Scientist: How does an antibody grip a surface where aromatic and aliphatic side chains sit among amides, hydroxyls and charges? It has to cover the greasy parts without stranding the polar ones. Our target is a DUF3219 family protein from Bacillota.

Target sequence: MANLIILNDQEIQLLNCEKELINGLHQVTVTFNVTSEEYHDITTLLYNGTFDVKIPGEDLMFRGTIINYSTSITNLYEKDQVGQFKLILLEERIDT

Starting Fv: VH: QVQLQESGPGLVKPSETLSLTCTVSGFSSENYYDHWVRQAPGKGLEWLGVIDLFLDTYYNTPFTSRLTISVDTSKNQFSLKLSSVTAADTAVYYCARDNLAGETHWGQGTLVTVSS VL: EIVLTQSPDFQSVTPKEKVTITCRASQSVSYSLHWYQQKPDQSPKLLIKHATTLVSGIPSRFSGSGSGTDFTLTINSLEAEDAATYYCQQIYSYPYTFGQGTKLEIK

Predicted starting complex, target first:
């Protein structure tokens, strides 16, 4: 059961991890919590948009790009709030 | 298709406040970043600041005391105010919107001249 | 602040030739670098996102490579319409910054 994703050496604890193959490419859907204190660092990381993705519990490594995302939050501006991010990461196609 | 359009006065007097609005039309995701970028005549691009998907603002260092970026979500607009302008603030001003997935849209730009 | 230095500042090139433009960052920006094309009196146009990803609708003769501090934009077989100024932009950390630009002309 995957409970950790690593994006460019930054560890994120997961609530959920679903993986599938789309046209031979890995697609990973993850959800995780973000606190009011963390969200600036997390959103700055995620704005990079593409990552060396590692999911140790699935023995999975690939370079992936955010293709969709959402948040469950309307009030992270208040202290001591916890919100939820959902990311869909797709493996980059190797072009030659 | 998302379209961005800058609007505001093309001429601003020195020491006054430069005020621009970017109006966004068409479909856009709910979780986006709204930027202002400028380009002085014959010069390169200069990033001014952003309002992020949680409505926090970040400004380029030279502008932290003069720049305000704000949003009106009911009108699908975001705005720039740059106070105490000088001739050095003469530039084409661009608004831009992107998101975490790298989808990016730019306005066509508007020239603002600072002159007496 | 992260400074991006492009090379060359200007290049005059013959059609069909391979063109490379470099961007060097003053500190690592990982893969968080974009390449833009700007023609006179037009908005910047995103060509390459995240160092290596070709934007949908951009001709495949454009490619990007590199990570960390050294990045390259390549135009494989230059066309006349590619005459423009090219900018790199880092989006690794605030404040985001652009390189000084590389102007590309056709001989």
């Amino acid at each position: 059961m995957a409970n950790l994703i690593i994006l460019n050496d930054q560890e994120i604890q997961l609530l959920n991890c679903e993986k599938e193959l789309i046209n031979g490419l890995h697609q990973v859907t993850v959800t995780f919590n973000v606190t009011s204190e963390e969200y600036h660092d997390i959103t700055t990381l995620l704005y990079n948009g593409t990552f060396d993705v590692k999911i140790p519990g699935e023995d999975l490594m690939f370079r992936g790009t955010i293709i969709n995302y959402s948040t469950s939050i309307t009030n992270l501006y208040e202290k001591d709030q916890v919100g939820q991010f959902k990311l869909i990461l797709l493996e980059e196609r190797i072009d030659t | 298709q998302v379209q961005l359009q800058e609007s505001g006065p093309g001429l601003v007097k020195p020491s006054e406040t430069l005020s621009l609005t970017c109006t966004v039309s068409g479909f856009s995701s709910e979780n986006y970043y709204d930027h202002w970028v400028r380009q002085a005549p014959g010069k390169g691009l200069e990033w001014l600041g952003v309002i992020d998907l949680f409505l926090d603002t970040y400004y380029n260092t030279p502008f932290t005391s003069r720049l305000t970026i704000s949003v009106d979500t009911s009108k699908n607009q975001f705005s720039l105010k740059l106070s105490s302008v000088t001739a050095a603030d003469t530039a084409v001003y661009y608004c831009a919107r992107d998101n975490l997935a790298g989808e990016t849209h730019w306005g066509q730009g508007t020239l603002v001249t600072v002159s007496s | 602040e992260i400074v991006l230095t492009q090379s060359p500042d200007f290049q005059s090139v013959t059609p069909k030739e391979k063109v490379t433009i470099t961007c060097r960052a003053s500190q690592s920006v990982s893969y968080s670098l974009h390449w833009y094309q700007q023609k006179p009196d037009q908005s910047p146009k995103l060509l390459i996102k995240h160092a290596t990803t070709l934007v949908s609708g951009i001709p495949s003769r454009f490619s990007g490579s590199g990570s960390g501090t050294d990045f390259t934009l390549t135009i494989n077989s230059l066309e006349a319409e590619d005459a423009a100024t090219y900018y790199c932009q880092q989006i690794y950390s605030y404040p985001y910054t652009f390189g000084q630009g590389t102007k590309l002309e056709i001989k």

Colleague: All the structures and binding effects here are computed, not measured. HC and LC mark the binder's heavy and light chains, each numbered sequentially; residues without a chain label are the target's.

Scientist: Is LC p.Ser30Tyr, in CDR-L1, an upgrade?

Colleague: Yes, a predicted upgrade, and it becomes the incumbent, the design to beat. Serine has no lasting contact, whereas tyrosine lies against target Asn8, so reach probably helps. Neighbouring LC Tyr31 gains contacts with Thr50, Phe51 and Asp52, though LC Ser32 loses its hydrogen bond to Asn48.

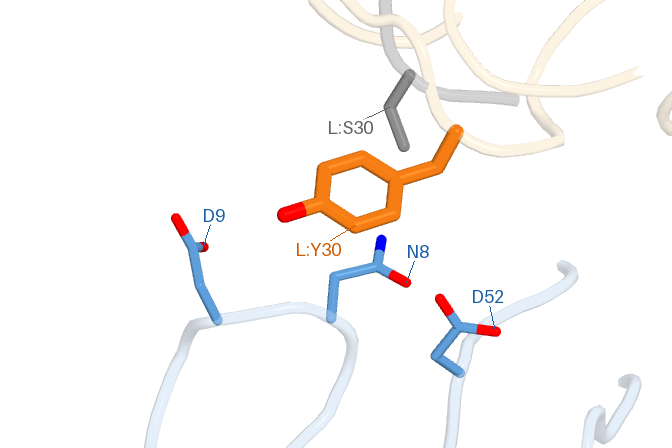
LC p.Ser30Tyr, with the old side chain gray, the new one orange, and target Asn8, Asp9 and Asp52 blue. In every panel, a dashed line is a polar contact in that particular model; the text counts only contacts that most of the models share.

Scientist: Do HC p.Asn31Gly and LC p.Tyr94Glu together hurt binding?

Colleague: No, they're predicted to help, and both carry forward. In CDR-H1, glycine keeps the backbone hydrogen bond to Tyr69 but gives up packing there. In CDR-L3, tyrosine rests on His40, while glutamate only grazes His40 and Thr44. These contacts don't explain the gain, and neither replacement can claim it alone.

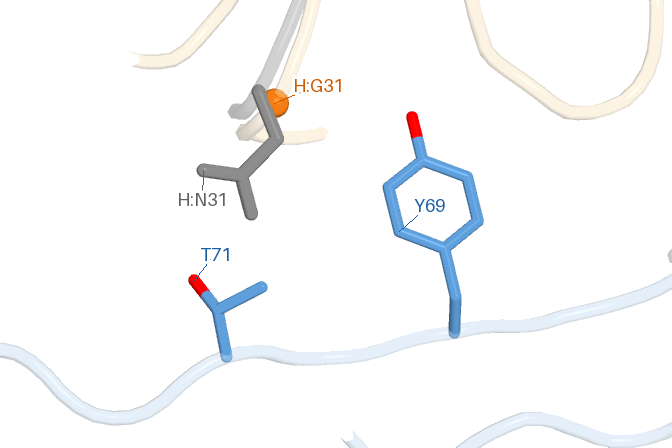
HC p.Asn31Gly with target Tyr69 and Thr71.

Scientist: What's the effect of HC p.Asp98Gly?

Colleague: Neutral, as modelled, so the incumbent stays. This CDR-H3 aspartate packs against Tyr47 and hydrogen-bonds to it; glycine hardly reaches it. Perhaps the bond only just repays the cost of desolvating a carboxylate.

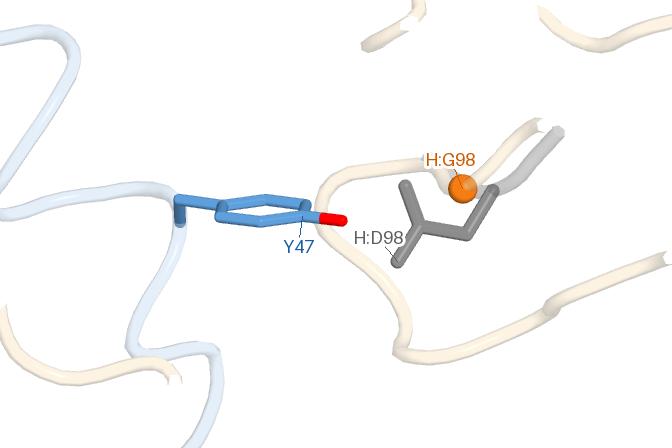
HC p.Asp98Gly with target Tyr47.

Scientist: Is it true that HC p.Gly31Gln with LC p.Tyr92Asn would leave binding unaffected?

Colleague: Yes, essentially unaffected in the prediction, so neither is kept. Glutamine adds packing on Tyr69. In CDR-L3, LC residue 92 bonds to Asn48 through its backbone, which either side chain permits.

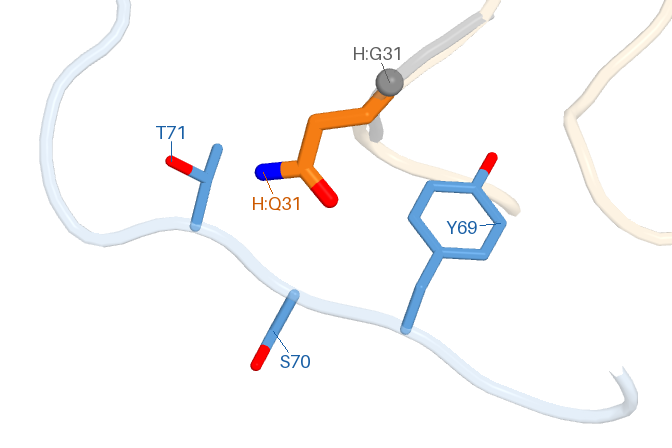
HC p.Gly31Gln with target Tyr69, Ser70 and Thr71.

Scientist: Does HC p.Gly31Gln alone give better affinity than the incumbent has?

Colleague: No, about equal predicted affinity, and glycine stays. Glutamine keeps the backbone bond and adds contact with Tyr69 and Thr71, apparently to little benefit.

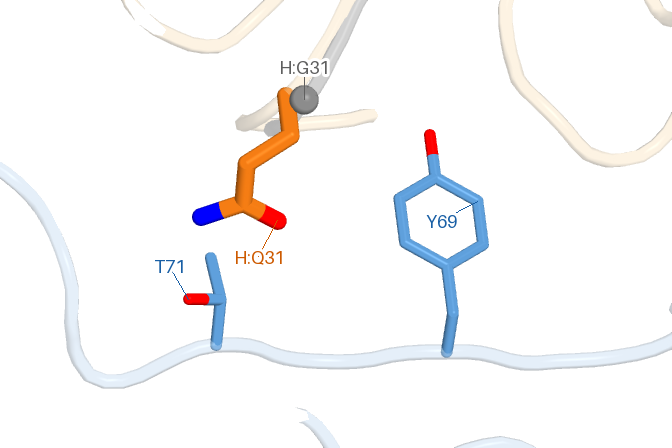
HC p.Gly31Gln with target Tyr69 and Thr71.

Scientist: Is HC p.Tyr58Phe plus LC p.Ile91Val an upgrade?

Colleague: No, more of a predicted sidegrade, and neither is adopted. In CDR-H2, removing the hydroxyl costs a hydrogen bond to His40, but the ring still packs there. In CDR-L3, valine loses isoleucine's packing on Asn48 while retaining the backbone bond to it and the contact with Tyr47.

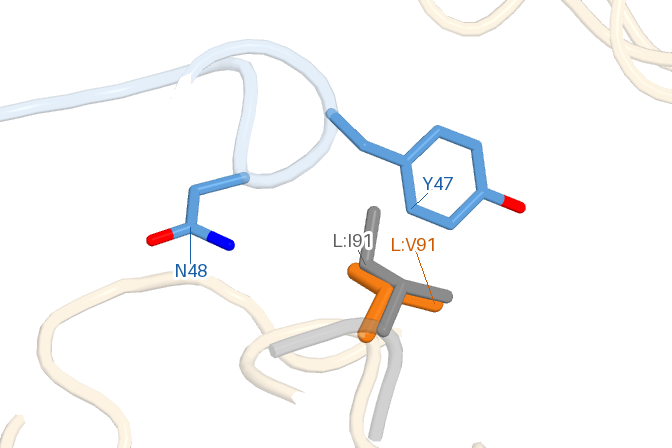
LC p.Ile91Val with target Tyr47 and Asn48.

Scientist: Before I put LC p.Tyr30Arg on the order sheet, does it hurt binding?

Colleague: No, it's computed to be essentially neutral; tyrosine stays. Arginine still reaches Asn8 and adds salt bridges to Asp9 and Asp52. However, LC Tyr31 loses its Asp52 hydrogen bond and its packing on Thr50 and Phe51, which may cancel the benefit.

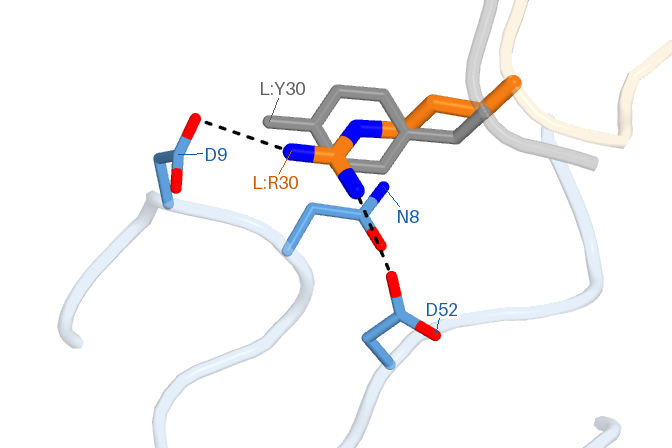
LC p.Tyr30Arg with target Asn8, Asp9 and Asp52.

Scientist: What's the effect of LC p.Ile91Arg?

Colleague: Neutral, by prediction, so isoleucine remains. Arginine adds hydrogen bonds to Tyr47, including to its backbone, but stops packing against Asn48. Confining a charge may cost what those bonds earn.

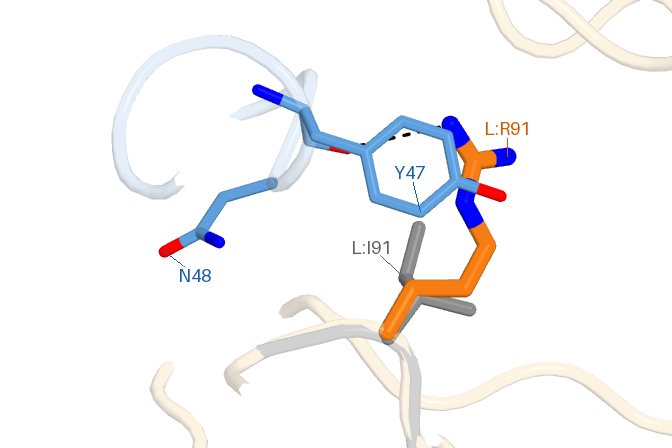
LC p.Ile91Arg with target Tyr47 and Asn48.

Scientist: Is it true that HC p.Ala101Arg would leave binding unaffected?

Colleague: No, predicted binding rises, making this the incumbent. Alanine in CDR-H3 only brushes Ile66 and Tyr69, whereas arginine lies across Ile66, Ile67 and Tyr69. HC Glu30 also gains contact with Tyr69. No salt bridge appears, so arginine's long, partly nonpolar chain may matter more than its charge.

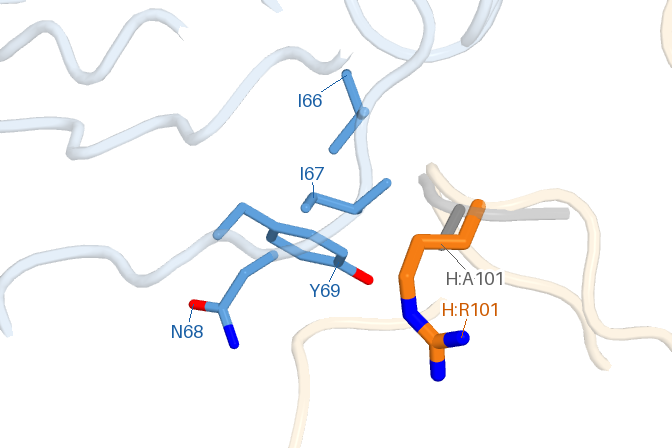
HC p.Ala101Arg with target Ile66, Ile67, Asn68 and Tyr69.

Scientist: Does HC p.Glu30Leu improve on that incumbent's affinity?

Colleague: No, modelled affinity is about equal, and glutamate stays. Either CDR-H1 side chain leans on Tyr69. HC Arg101 trades its Tyr69 packing for a hydrogen bond to Ile67's backbone.

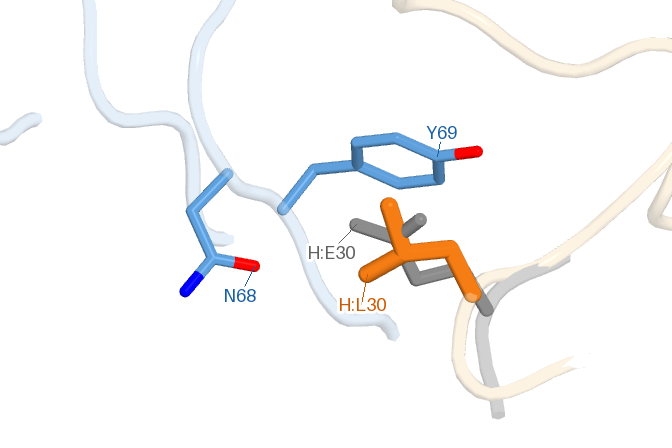
HC p.Glu30Leu with target Asn68 and Tyr69.

Scientist: Is HC p.His35Val with LC p.Tyr31Asn an upgrade?

Colleague: No, a predicted downgrade, so both are dropped. In CDR-H1, valine cannot make histidine's hydrogen bond to Tyr47. In CDR-L1, tyrosine spans Thr50, Phe51, Asp52 and Arg63, bonding to Asp52, while asparagine retains only Arg63. Either loss could be responsible.

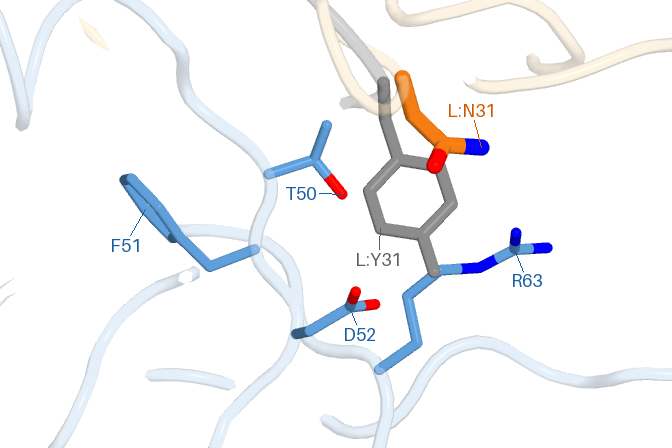
LC p.Tyr31Asn with target Thr50, Phe51, Asp52 and Arg63.

Scientist: Does LC p.Tyr31Ser with LC p.Tyr96Ile hurt binding?

Colleague: Yes, predicted binding suffers, and the incumbent stands. Serine merely skims Thr50 and Arg63, while isoleucine in CDR-L3 keeps tyrosine's contact with Tyr47. That points toward the missing LC Tyr31 ring, though this trial doesn't isolate it.

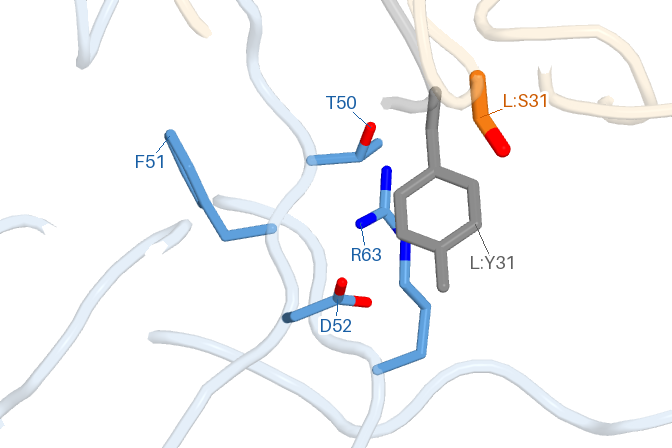
LC p.Tyr31Ser with target Thr50, Phe51, Asp52 and Arg63.

Scientist: What does LC p.Ser32Asp do to binding?

Colleague: Negative, as computed, so serine stays. Both residues pack on Asn48 and aspartate adds a hydrogen bond, but adjacent LC Tyr31 loses its Asp52 bond and its Thr50 and Phe51 packing. LC p.Tyr30Arg tolerates those same losses, possibly because its salt bridges compensate.

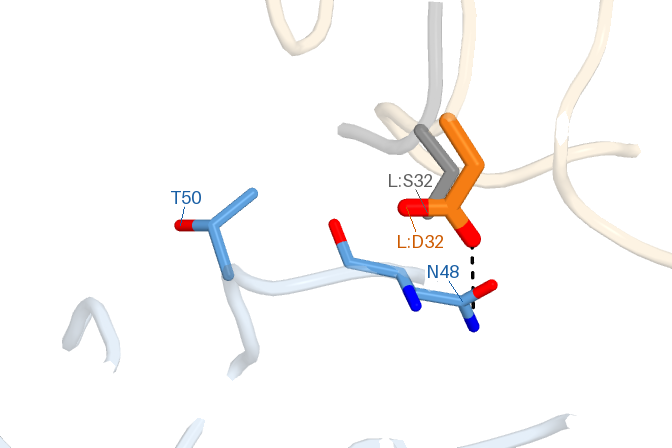
LC p.Ser32Asp with target Asn48 and Thr50.

Scientist: Would LC p.Thr53Arg leave binding unaffected?

Colleague: Yes, essentially, according to the prediction, and it isn't kept. Threonine in CDR-L2 scarcely meets Glu92; arginine packs against Glu92 and Thr65 and hydrogen-bonds to the latter. The added contacts don't explain the tie.

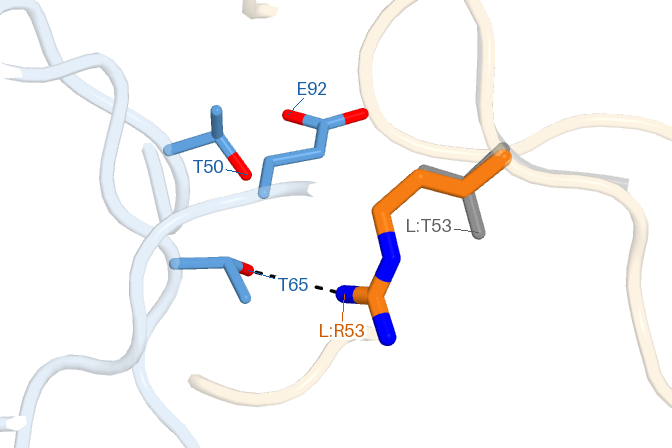
LC p.Thr53Arg with target Thr50, Thr65 and Glu92.

Scientist: Does LC p.Tyr96Leu give better affinity than the incumbent?

Colleague: No, expected affinity is about equal, so tyrosine remains. Both sit against Tyr47, suggesting that nonpolar bulk suffices here without a ring.

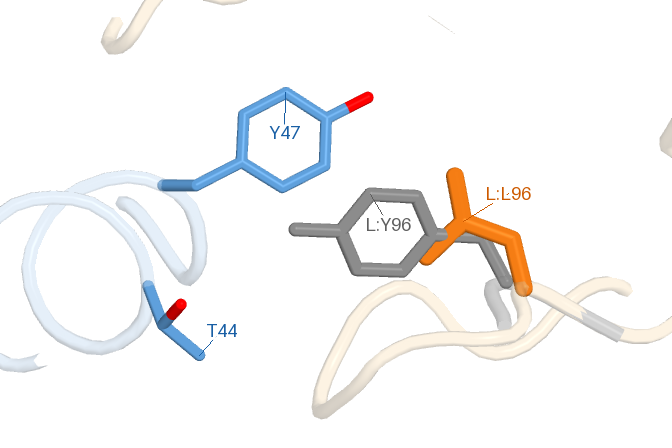
LC p.Tyr96Leu with target Thr44 and Tyr47.

Scientist: Is LC p.Thr52Glu plus LC p.Tyr92Gln an upgrade?

Colleague: No, a modelled sidegrade, and neither carries forward. In CDR-L2, glutamate turns threonine's hydrogen bond with Arg63 into a salt bridge, exchanging one polar interaction for another. Glutamine preserves the backbone bond to Asn48.

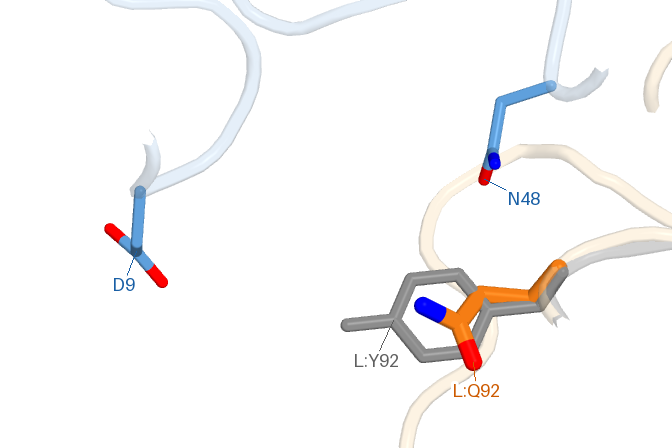
LC p.Tyr92Gln with target Asp9 and Asn48.

Scientist: Before I order HC p.Tyr33Leu, tell me: does it hurt binding?

Colleague: Yes, predicted binding suffers badly, and tyrosine stays. Leucine in CDR-H1 still meets Tyr47 but cannot hydrogen-bond to Thr43's backbone. In CDR-H2, HC Leu53 loses Thr43 and Phe85, and HC Phe54 loses Phe85, although HC Asp52 gains contacts with Tyr39 and His40. The tyrosine may both anchor to the target helix and support that neighbouring loop.

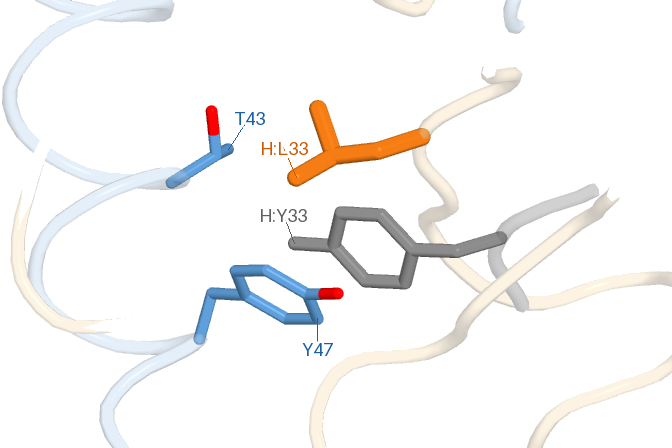
HC p.Tyr33Leu with target Thr43 and Tyr47.

Scientist: What's the effect of HC p.Tyr33Trp with HC p.Arg101Ser?

Colleague: Negative, in the prediction, so neither is kept. Tryptophan covers Thr43 and Tyr47 but lacks the bond to Thr43's backbone. Serine gives up arginine's packing and only grazes Ile66. The blame can't be apportioned between them.

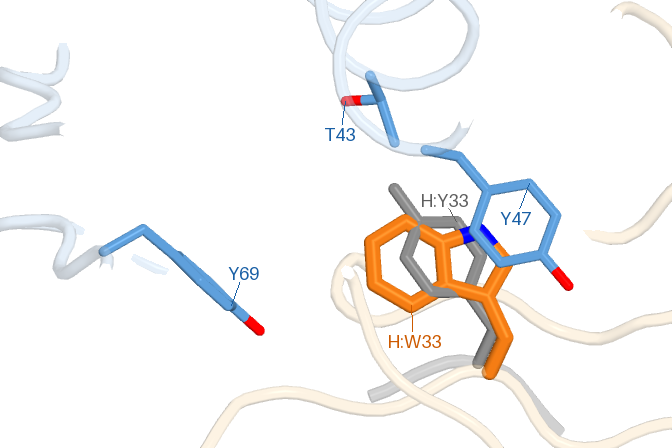
HC p.Tyr33Trp with target Thr43, Tyr47 and Tyr69.

Scientist: Which design comes out best overall?

Colleague: The one carrying LC p.Ser30Tyr, HC p.Asn31Gly, LC p.Tyr94Glu and HC p.Ala101Arg. It is predicted to bind far better than the start, with a confidently modelled interface in which LC Glu94 now hydrogen-bonds to His40 and Thr44.

Final Fv: VH: QVQLQESGPGLVKPSETLSLTCTVSGFSSEGYYDHWVRQAPGKGLEWLGVIDLFLDTYYNTPFTSRLTISVDTSKNQFSLKLSSVTAADTAVYYCARDNLRGETHWGQGTLVTVSS VL: EIVLTQSPDFQSVTPKEKVTITCRASQSVYYSLHWYQQKPDQSPKLLIKHATTLVSGIPSRFSGSGSGTDFTLTINSLEAEDAATYYCQQIYSEPYTFGQGTKLEIK

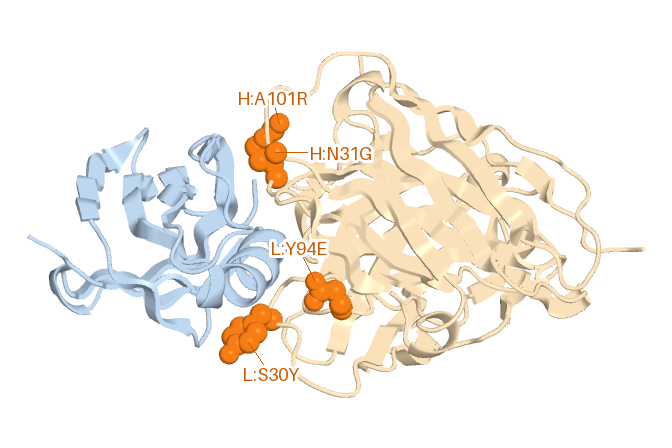
The whole final complex, with the target pale blue, the binder pale orange and side chains differing from the start as orange spheres.

Scientist: So what does this target want from a binder?

Colleague: The predictions favor tyrosine at HC 33, with its ring on target Tyr47 and a hydrogen bond to Thr43's backbone. They favor reach at HC 101, where arginine covers Ile66, Ile67 and Tyr69, and at LC 30, where tyrosine or arginine meets Asn8. Tyrosine also looks preferred at LC 31, though that evidence comes from paired replacements. HC Leu53, HC Phe54 and HC Leu100 supply hydrophobic packing in the model but are untested.

There is latitude at LC 92, which bonds through its backbone, and at LC 91, LC 96 and HC 98. The predictions argue against leucine at HC 33 above all, against aspartate at LC 32 and, less certainly, against shrinking LC Tyr31 or HC His35. Extra salt bridges bring no clear predicted gain, so weigh each new polar contact against the packing it disturbs.